A minibinder for the putative cysteine synthase of Sinorhizobium fredii

The starting design is a helical minibinder of 116 residues that sets its first, third and fifth helices against a putative cysteine synthase from Sinorhizobium fredii. All structures and binding outcomes here are computed, not measured.

Target sequence: MLHTTVTQLIGQTPVMSIDVPGRNATLVLKIEKNNPGGSMKDRMARSMVIAALQDGRLPPGGTIVESSSGNTGTGLALAALEFGLRFIAVVDHHAAPDKIRMMRALGAEIRYVEGDFREDEVAVVERQRLAAQLGAQLPGALFMNQSDNPANPEGYTGLVDELVAQLPDGIDAFVGCVGTGGSMTGISQRLKRNNPAVRTIAVEPAGSIVFGKPGHPYYQSGTGTPAGDEVGKVLDYGCIDEGVQVTDTQAFETARYIARRKGLLVGGSTGGAIYKALEFIGAGKLTGTVVTTVADGGEKYLGTIFDEEWMAKRRLLDPAIAAQLDGWLFGKARAA

Starting binder sequence: SPEELFRQAYKYLLMGRFEEALKRLEEVVKENPDHPRALYNIALVHFWQGNTEKSIETFERAIEVDPSNVLYWAWLAFLLYQTGRPEEARKVLEEGLQRFPESERLKELLERLKKE

Predicted complex (target, then binder):
């Protein structure tokens, strides 16, 4: 297909399998890092902007505003360029410099929240407050409000349609990260409408409050709900069979492992989802075709997850994780 | 039903499946050629597909059917400007402002044109 716009390149992402033959399972990775903005958020960003233009909440040449220091911001910058809009990204000073540069290269206006935050703190509440304020005060502006926008989860229904076509023998389980709840809700609802028996497992960082556990700081970006923030209103708990936590060490060591063993650079939240998918497969809790998403690429984390000194300073290295993964993936089978 | 076709089109729009959305919207217009909401969405889809001349024509038709919706005037002027037709955009904005003298959106668009 010859496409004429960059947002037409969103979706139709490939799948890659990792067989786990000793466990009667195949882990299928939906490669959402191949979207033009580098993440699955491109789908929801396009969806939210189209909905607002279609229903008149957003005028032609208007301004979109969102609280994002990462993938949602990049996706919205792409959509703003295509649809002739201005975009204000509200960020904090913990935002990765390369993510800020990417949004600026796509024409985004960057607005920083005031205040000093420790490295392991998340300023989501202050970013959301400023984004809402700008959306209400600037003429022709609209706060996209991804955590409470039904066009967010609806942006992922096409992902499921692709999966069904790519995996005609069926899908037995989906293991996905939960941040706002948009992708987890949109994917899980659509999968269960197709097959009510599909297992859906939501993965949050240890320290995230989505499933009622005590809050504490965590390093995983683009996922979870920190203490003091509200769980996204778009999250439908009814379509989630189980919620589980993954530590930063488990997530980041798995991302590093997948890069070394499979040649696939994945982001931290993807490492967490893969870890939990393999843990459930290893325990015999999941069999058959188990799907997760490669929500973004590891290229964005070369200065953190893939930097030995960065990991060591934060006490995130644990060689036991690689040994666990070896046991699950290769199965100490008597192949030799 | 036309309401069901609209819901189907909306879901396709959110997926970026513009051809499928357009097919449903055109079926609505087949049954009611003067349906302003369907014309509006058809015009948007044409714009998003790069069919700018057809988008402009469809917005002109939407204004003819329902001249009371300031958003159609704003879109038409915006598209004319975006495609290098600033004098036509100015004329649309001036005519729109006669109808909607309090429209901050039309005033803002006209001010942008003056800066160029």

The binder's Tyr10, Leu14, Tyr40, Asn41 and Trp48 surround the target helix bearing Ile50, Leu53 and Gln54. On one side, binder Met15 lies across target Thr157 and Gly158. On the other, binder Ala74, Trp75 and Phe78 cover the target loop around Pro60. This design is the first baseline, meaning the best design so far, from which each mutant is made.

1. Versus the baseline, A74G/Q82R is predicted to bind slightly worse. Removing the methyl group at binder position 74 nearly abolishes its contact with target Pro60, and glycine may also loosen helix 5. Further along that helix, Arg82 only grazes target Gly84.

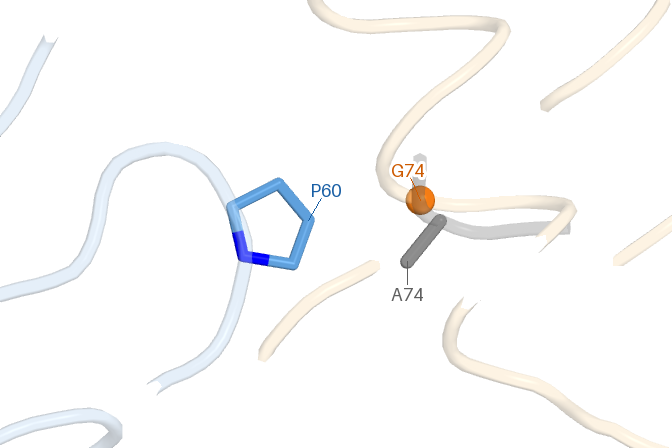
A74G beside target Pro60, with the old side chain in gray, the new in orange and the target in blue. These views use one predicted model apiece and draw its polar contacts as dashes; some don't hold up in repeat predictions, and the text doesn't count them.

2. With N41Q/Q82R, predicted affinity stays about where it was. In binder helix 3, the longer Gln41 still rests against target Gln54 but loses the hydrogen bond Asn41 made. Either that bond contributes little or new contacts elsewhere, with target Phe83 and Thr4, compensate.

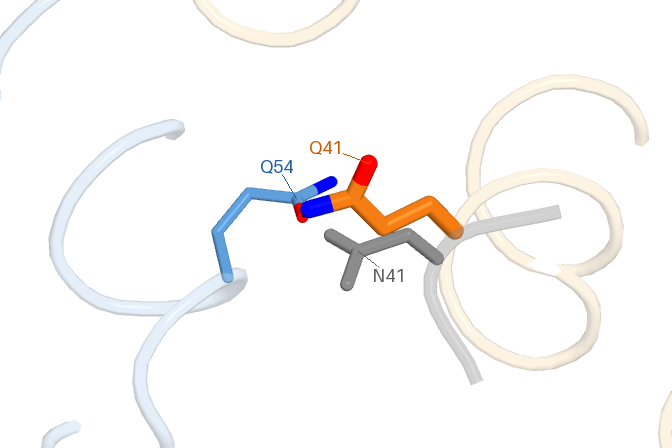
N41Q beside target Gln54.

3. For L44F/Q82R, the computed result is probably a loss in binding. Leu44 in binder helix 3 only brushes target Leu53 and Gln54, whereas Phe44 presses against both, and binder Arg82 hydrogen-bonds to the backbone of target Glu82. These added contacts do not explain a loss.

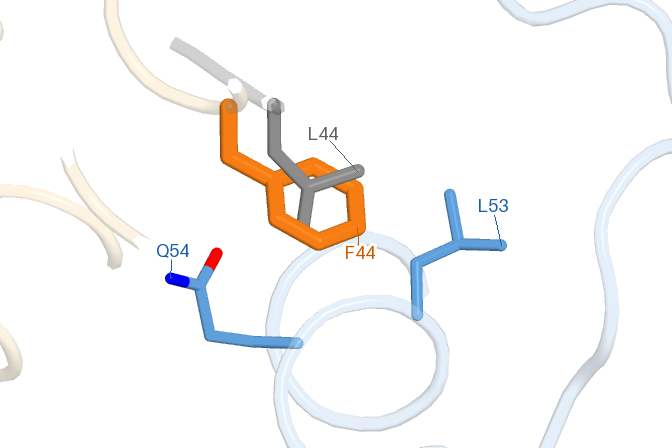
L44F with target Leu53 and Gln54.

4. Against the baseline, T58L/Q82R is predicted to bind slightly better, and both mutations are carried forward. Position 58, in binder helix 4, has no steady target contact with either side chain. Binder Arg82 skims target Leu81, Glu82 and Gly84, and binder Tyr40 gains a hydrogen bond to the backbone of target Gln54. Neither mutation can be credited alone.

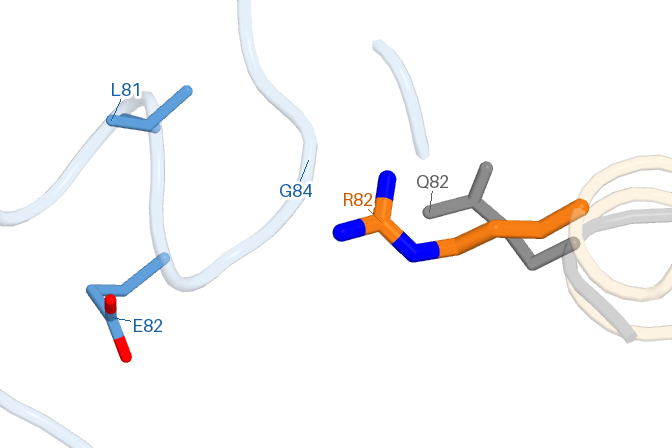
Q82R with target Leu81, Glu82 and Gly84.

5. With R37Y/L58T, modelled affinity is essentially unchanged, and the baseline stands. Tyr37 in binder helix 3 hydrogen-bonds to target Gln54, where arginine had no steady partner, and binder Lys11 forms a salt bridge with target Glu154. Lost contacts with target Ile50, Thr157 and the Gln54 backbone may offset these additions.

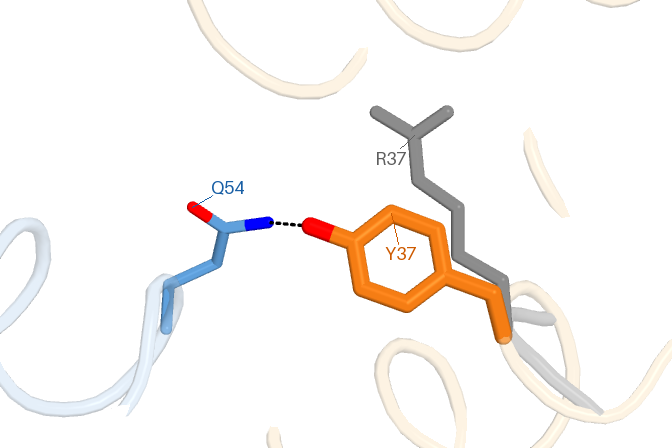
R37Y beside target Gln54.

6. For L13F/L58T, the prediction is a large loss in binding. Leu13 in binder helix 1 lightly touches target Ile50 and Gln54. Phe13 leans on Gln54, while its neighbour Leu14 loses Ile50. The previous mutant also carries L58T without a net loss, so I suspect the ring is too bulky here.

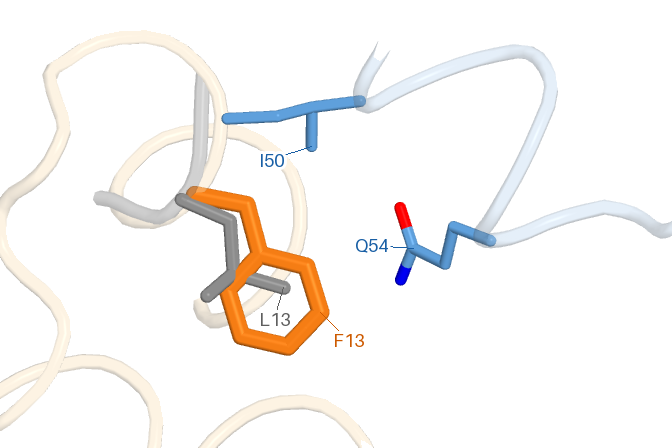
L13F with target Ile50 and Gln54.

7. Versus the baseline, L58T/R82L is predicted to bind worse. Binder Leu82 gives up arginine's light contacts around target Glu82. A long, positive side chain plausibly suits that acidic neighbour better, although the reversion at binder position 58 may share the blame.

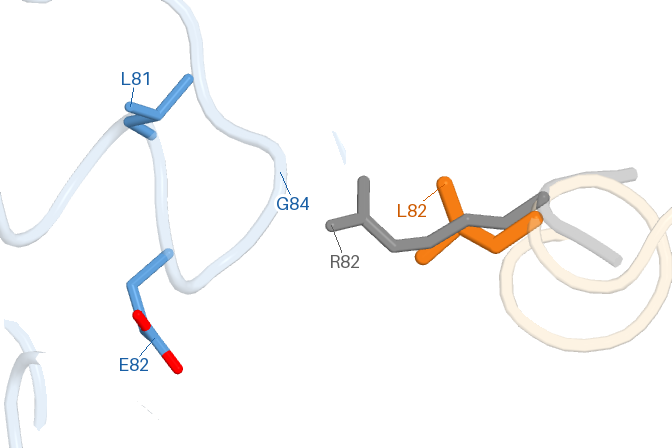
R82L with target Leu81, Glu82 and Gly84.

8. With K11A/L58T, predicted affinity rises. Neither binder position has a steady target contact before or after, so the contacts offer no explanation, though alanine may stabilize helix 1. The new baseline differs from the start by K11A/Q82R, with Thr58 restored.

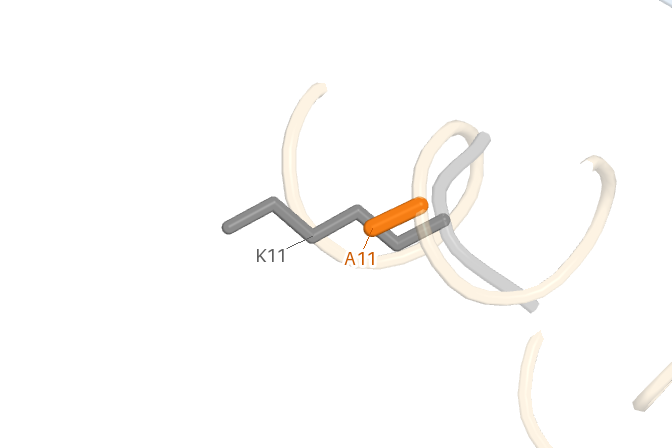
K11A, with no target residue close enough to be drawn.

9. For R7K/A11K, the computed result is a slight loss in binding. Binder position 7 makes no steady contact either way, but the restored Lys11 in the same helix comes close to target Arg193. This suggests that alanine spares the binder some repulsion between positive charges.

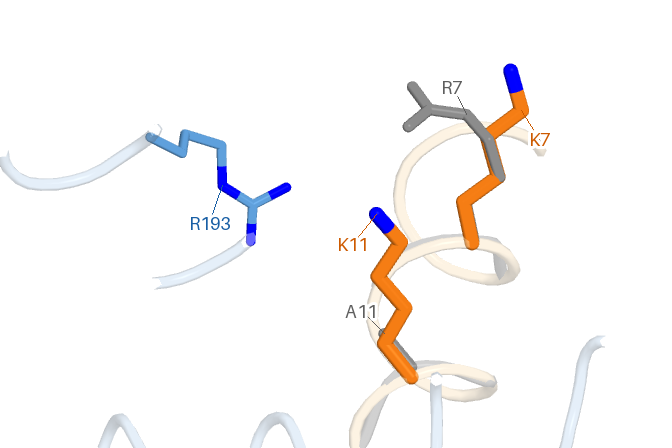
A11K and R7K with target Arg193.

10. Compared with the baseline, A11K/F47Y is expected to bind worse. Binder Lys11 again approaches a positive charge, this time target Arg190. In binder helix 3, Phe47 sits against target Phe83, but the more polar Tyr47 only grazes it, and Asn41 loses its hydrogen bond to target Gln54. Either mutation could be responsible.

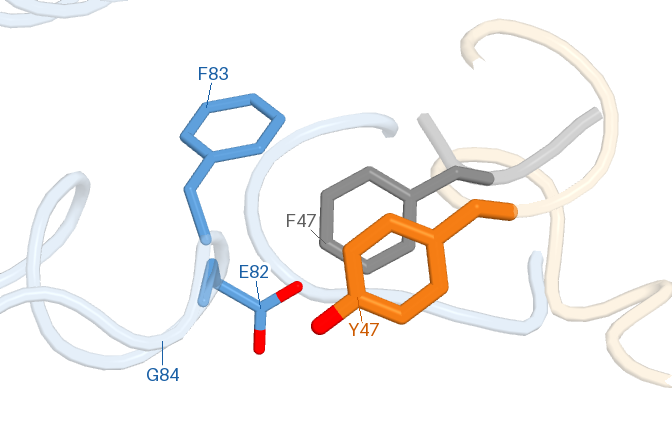
F47Y with target Glu82, Phe83 and Gly84.

11. With H46Y/W48Y/F78W, modelled affinity rises, and all three join the baseline. In binder helix 3, Tyr48 keeps tryptophan's contacts with target Ile50 and Phe83 and adds a hydrogen bond to target Gln54, a sensible fit where a nonpolar patch borders an amide. Binder Trp78 covers target Pro60, Gly61 and Gly84 as phenylalanine did, while binder position 46 remains without steady contact. The individual contributions are unresolved.

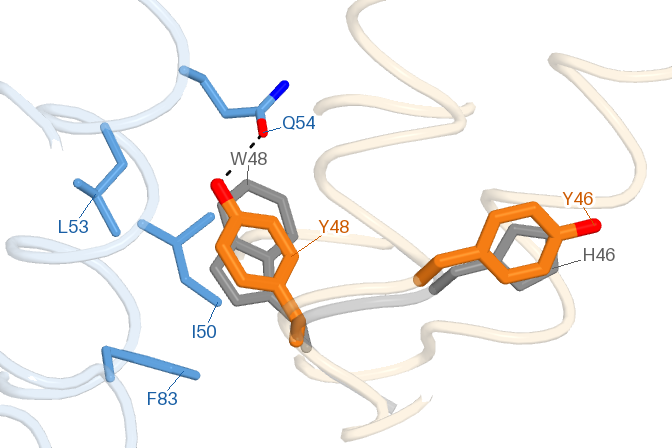
W48Y and H46Y with target Ile50, Leu53, Gln54 and Phe83.

12. For L5R/M15R/Y48F, predicted binding is on a par with the baseline, which is retained. Binder position 5 stays out of the interface. Binder Arg15 gains a hydrogen bond to target Thr157 and a salt bridge with target Asp161, but it nears target Arg190, and binder Arg17 loses its own bridge to Asp161. Binder Phe48 trades target Gln54 for Leu53. These gains and losses may cancel.

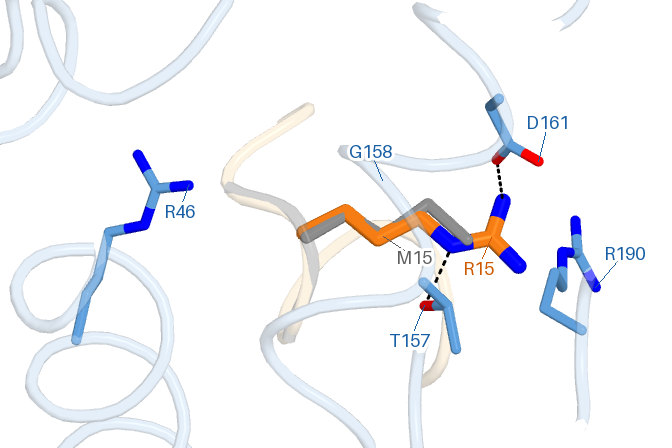
M15R with target Arg46, Thr157, Gly158, Asp161 and Arg190.

13. Versus the baseline, M15Y/W75L is predicted to bind far worse. Before mutation, binder Met15 lies over target Thr157 and Gly158, and binder Trp75 spans target Leu53 and Pro60. The mutant cannot be placed reliably, so its contacts are unknown. A rigid ring may not fit at 15, leucine may be too small at 75, or both.

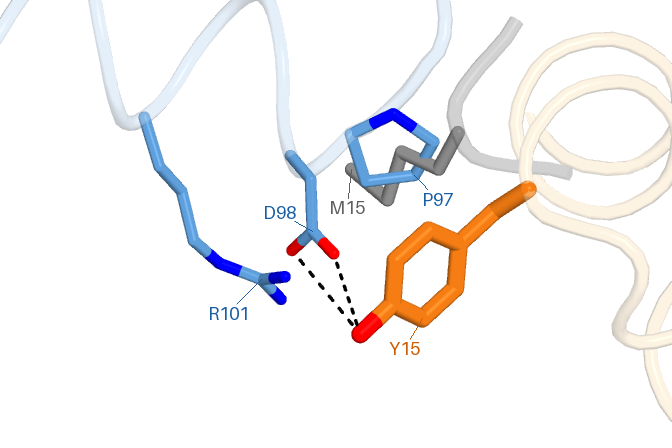
M15Y, with the old binder laid onto the new pose, near target Pro97, Asp98 and Arg101.

14. With A74L, predicted affinity rises slightly, and the mutation is kept. Binder Leu74 meets target Pro60 as alanine did, and binder Arg105 gains a hydrogen bond to the backbone of target Arg57. More nonpolar surface against the proline probably helps, which also fits the slight loss in the mutant carrying glycine here.

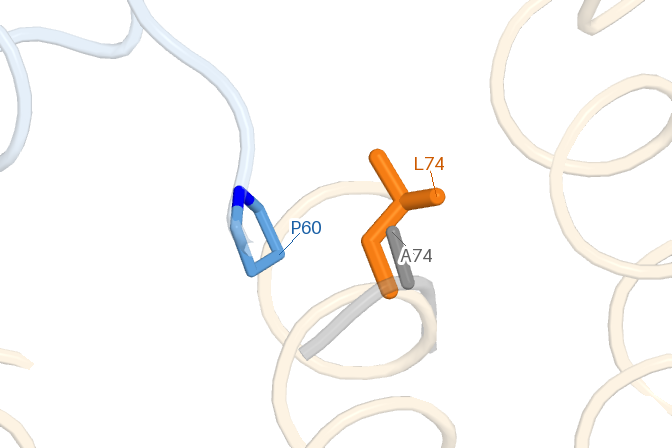
A74L beside target Pro60.

15. For R105Y, the computed result is a loss in binding. Arg105, in binder helix 7, hydrogen-bonds to the backbone of target Gly56 and Arg57. Tyrosine bonds instead to the target backbone from Pro60 to Gly62 and reaches Pro139 and Gly140. Across the interface, binder Tyr10 loses target Ala51 and Gln54, and binder Arg17 loses its salt bridge, suggesting that the whole binder shifts.

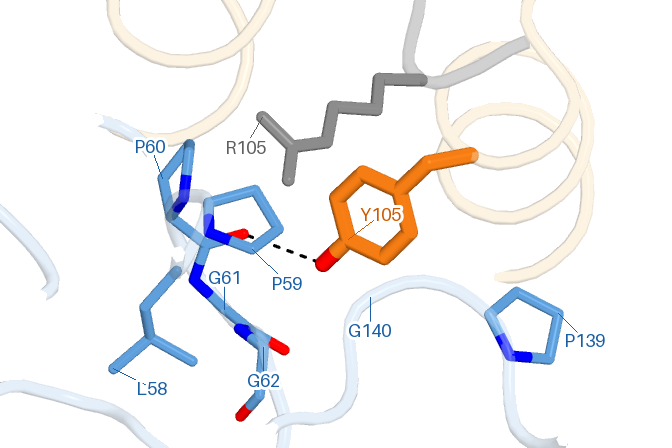
R105Y with target Leu58 to Gly62, Pro139 and Gly140.

16. Against the baseline, F18W is predicted to bind about equally well and is not kept. The larger ring in binder helix 2 retains target Gln8 and Ile50 and adds Arg46, but binder Arg17 loses its salt bridge with target Asp161, perhaps an even trade.

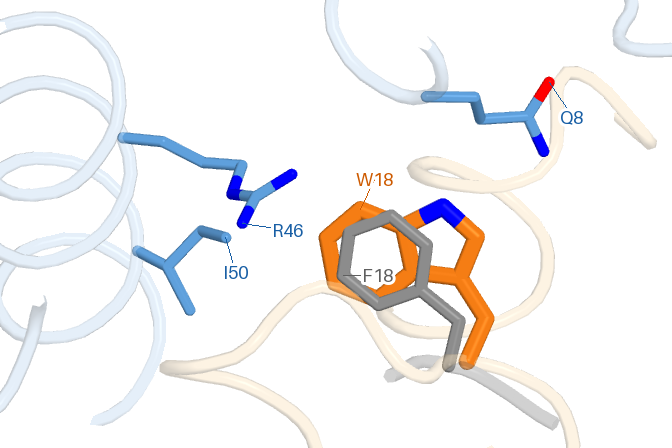
F18W with target Gln8, Arg46 and Ile50.

The best design overall is mutant 14, which differs from the start by K11A/H46Y/W48Y/A74L/F78W/Q82R. It is predicted to bind far better than the start, with a confidently modelled interface.

Final binder sequence: SPEELFRQAYAYLLMGRFEEALKRLEEVVKENPDHPRALYNIALVYFYQGNTEKSIETFERAIEVDPSNVLYWLWLAWLLYRTGRPEEARKVLEEGLQRFPESERLKELLERLKKE

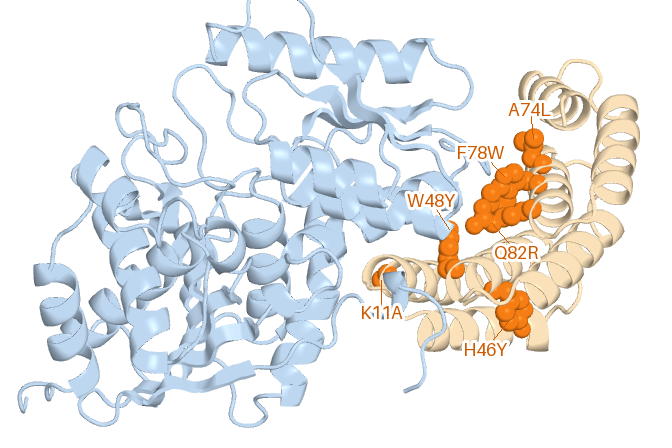
The final complex, with the target in pale blue, the binder in pale orange and side chains that differ from the start as orange spheres.

The predictions favor a binder that encloses the target helix from Ile50 to Gln54 with nonpolar side chains and a few hydrogen bonds. On the binder, that means leucines at 13, 14 and 44, tyrosines at 10, 40 and 48, and asparagine at 41, with Phe47 against target Phe83. The target's Pro60 loop suits broad hydrophobic cover from binder Leu74, Trp75 and Trp78, with binder Arg105 bonding to its backbone. At the edges, the favored binder has a flexible methionine at 15, arginines at 17 and 82 near target acids, and a small neutral residue at 11.

The predictions argue against binder Tyr105 and, less cleanly because they come with other mutations, against Phe13, Tyr47, Gly74, Leu82, Tyr15 paired with Leu75, probably Phe44, and a lysine at 11 near the target's arginines. An added contact does not by itself improve predicted binding, especially when established ones are lost elsewhere.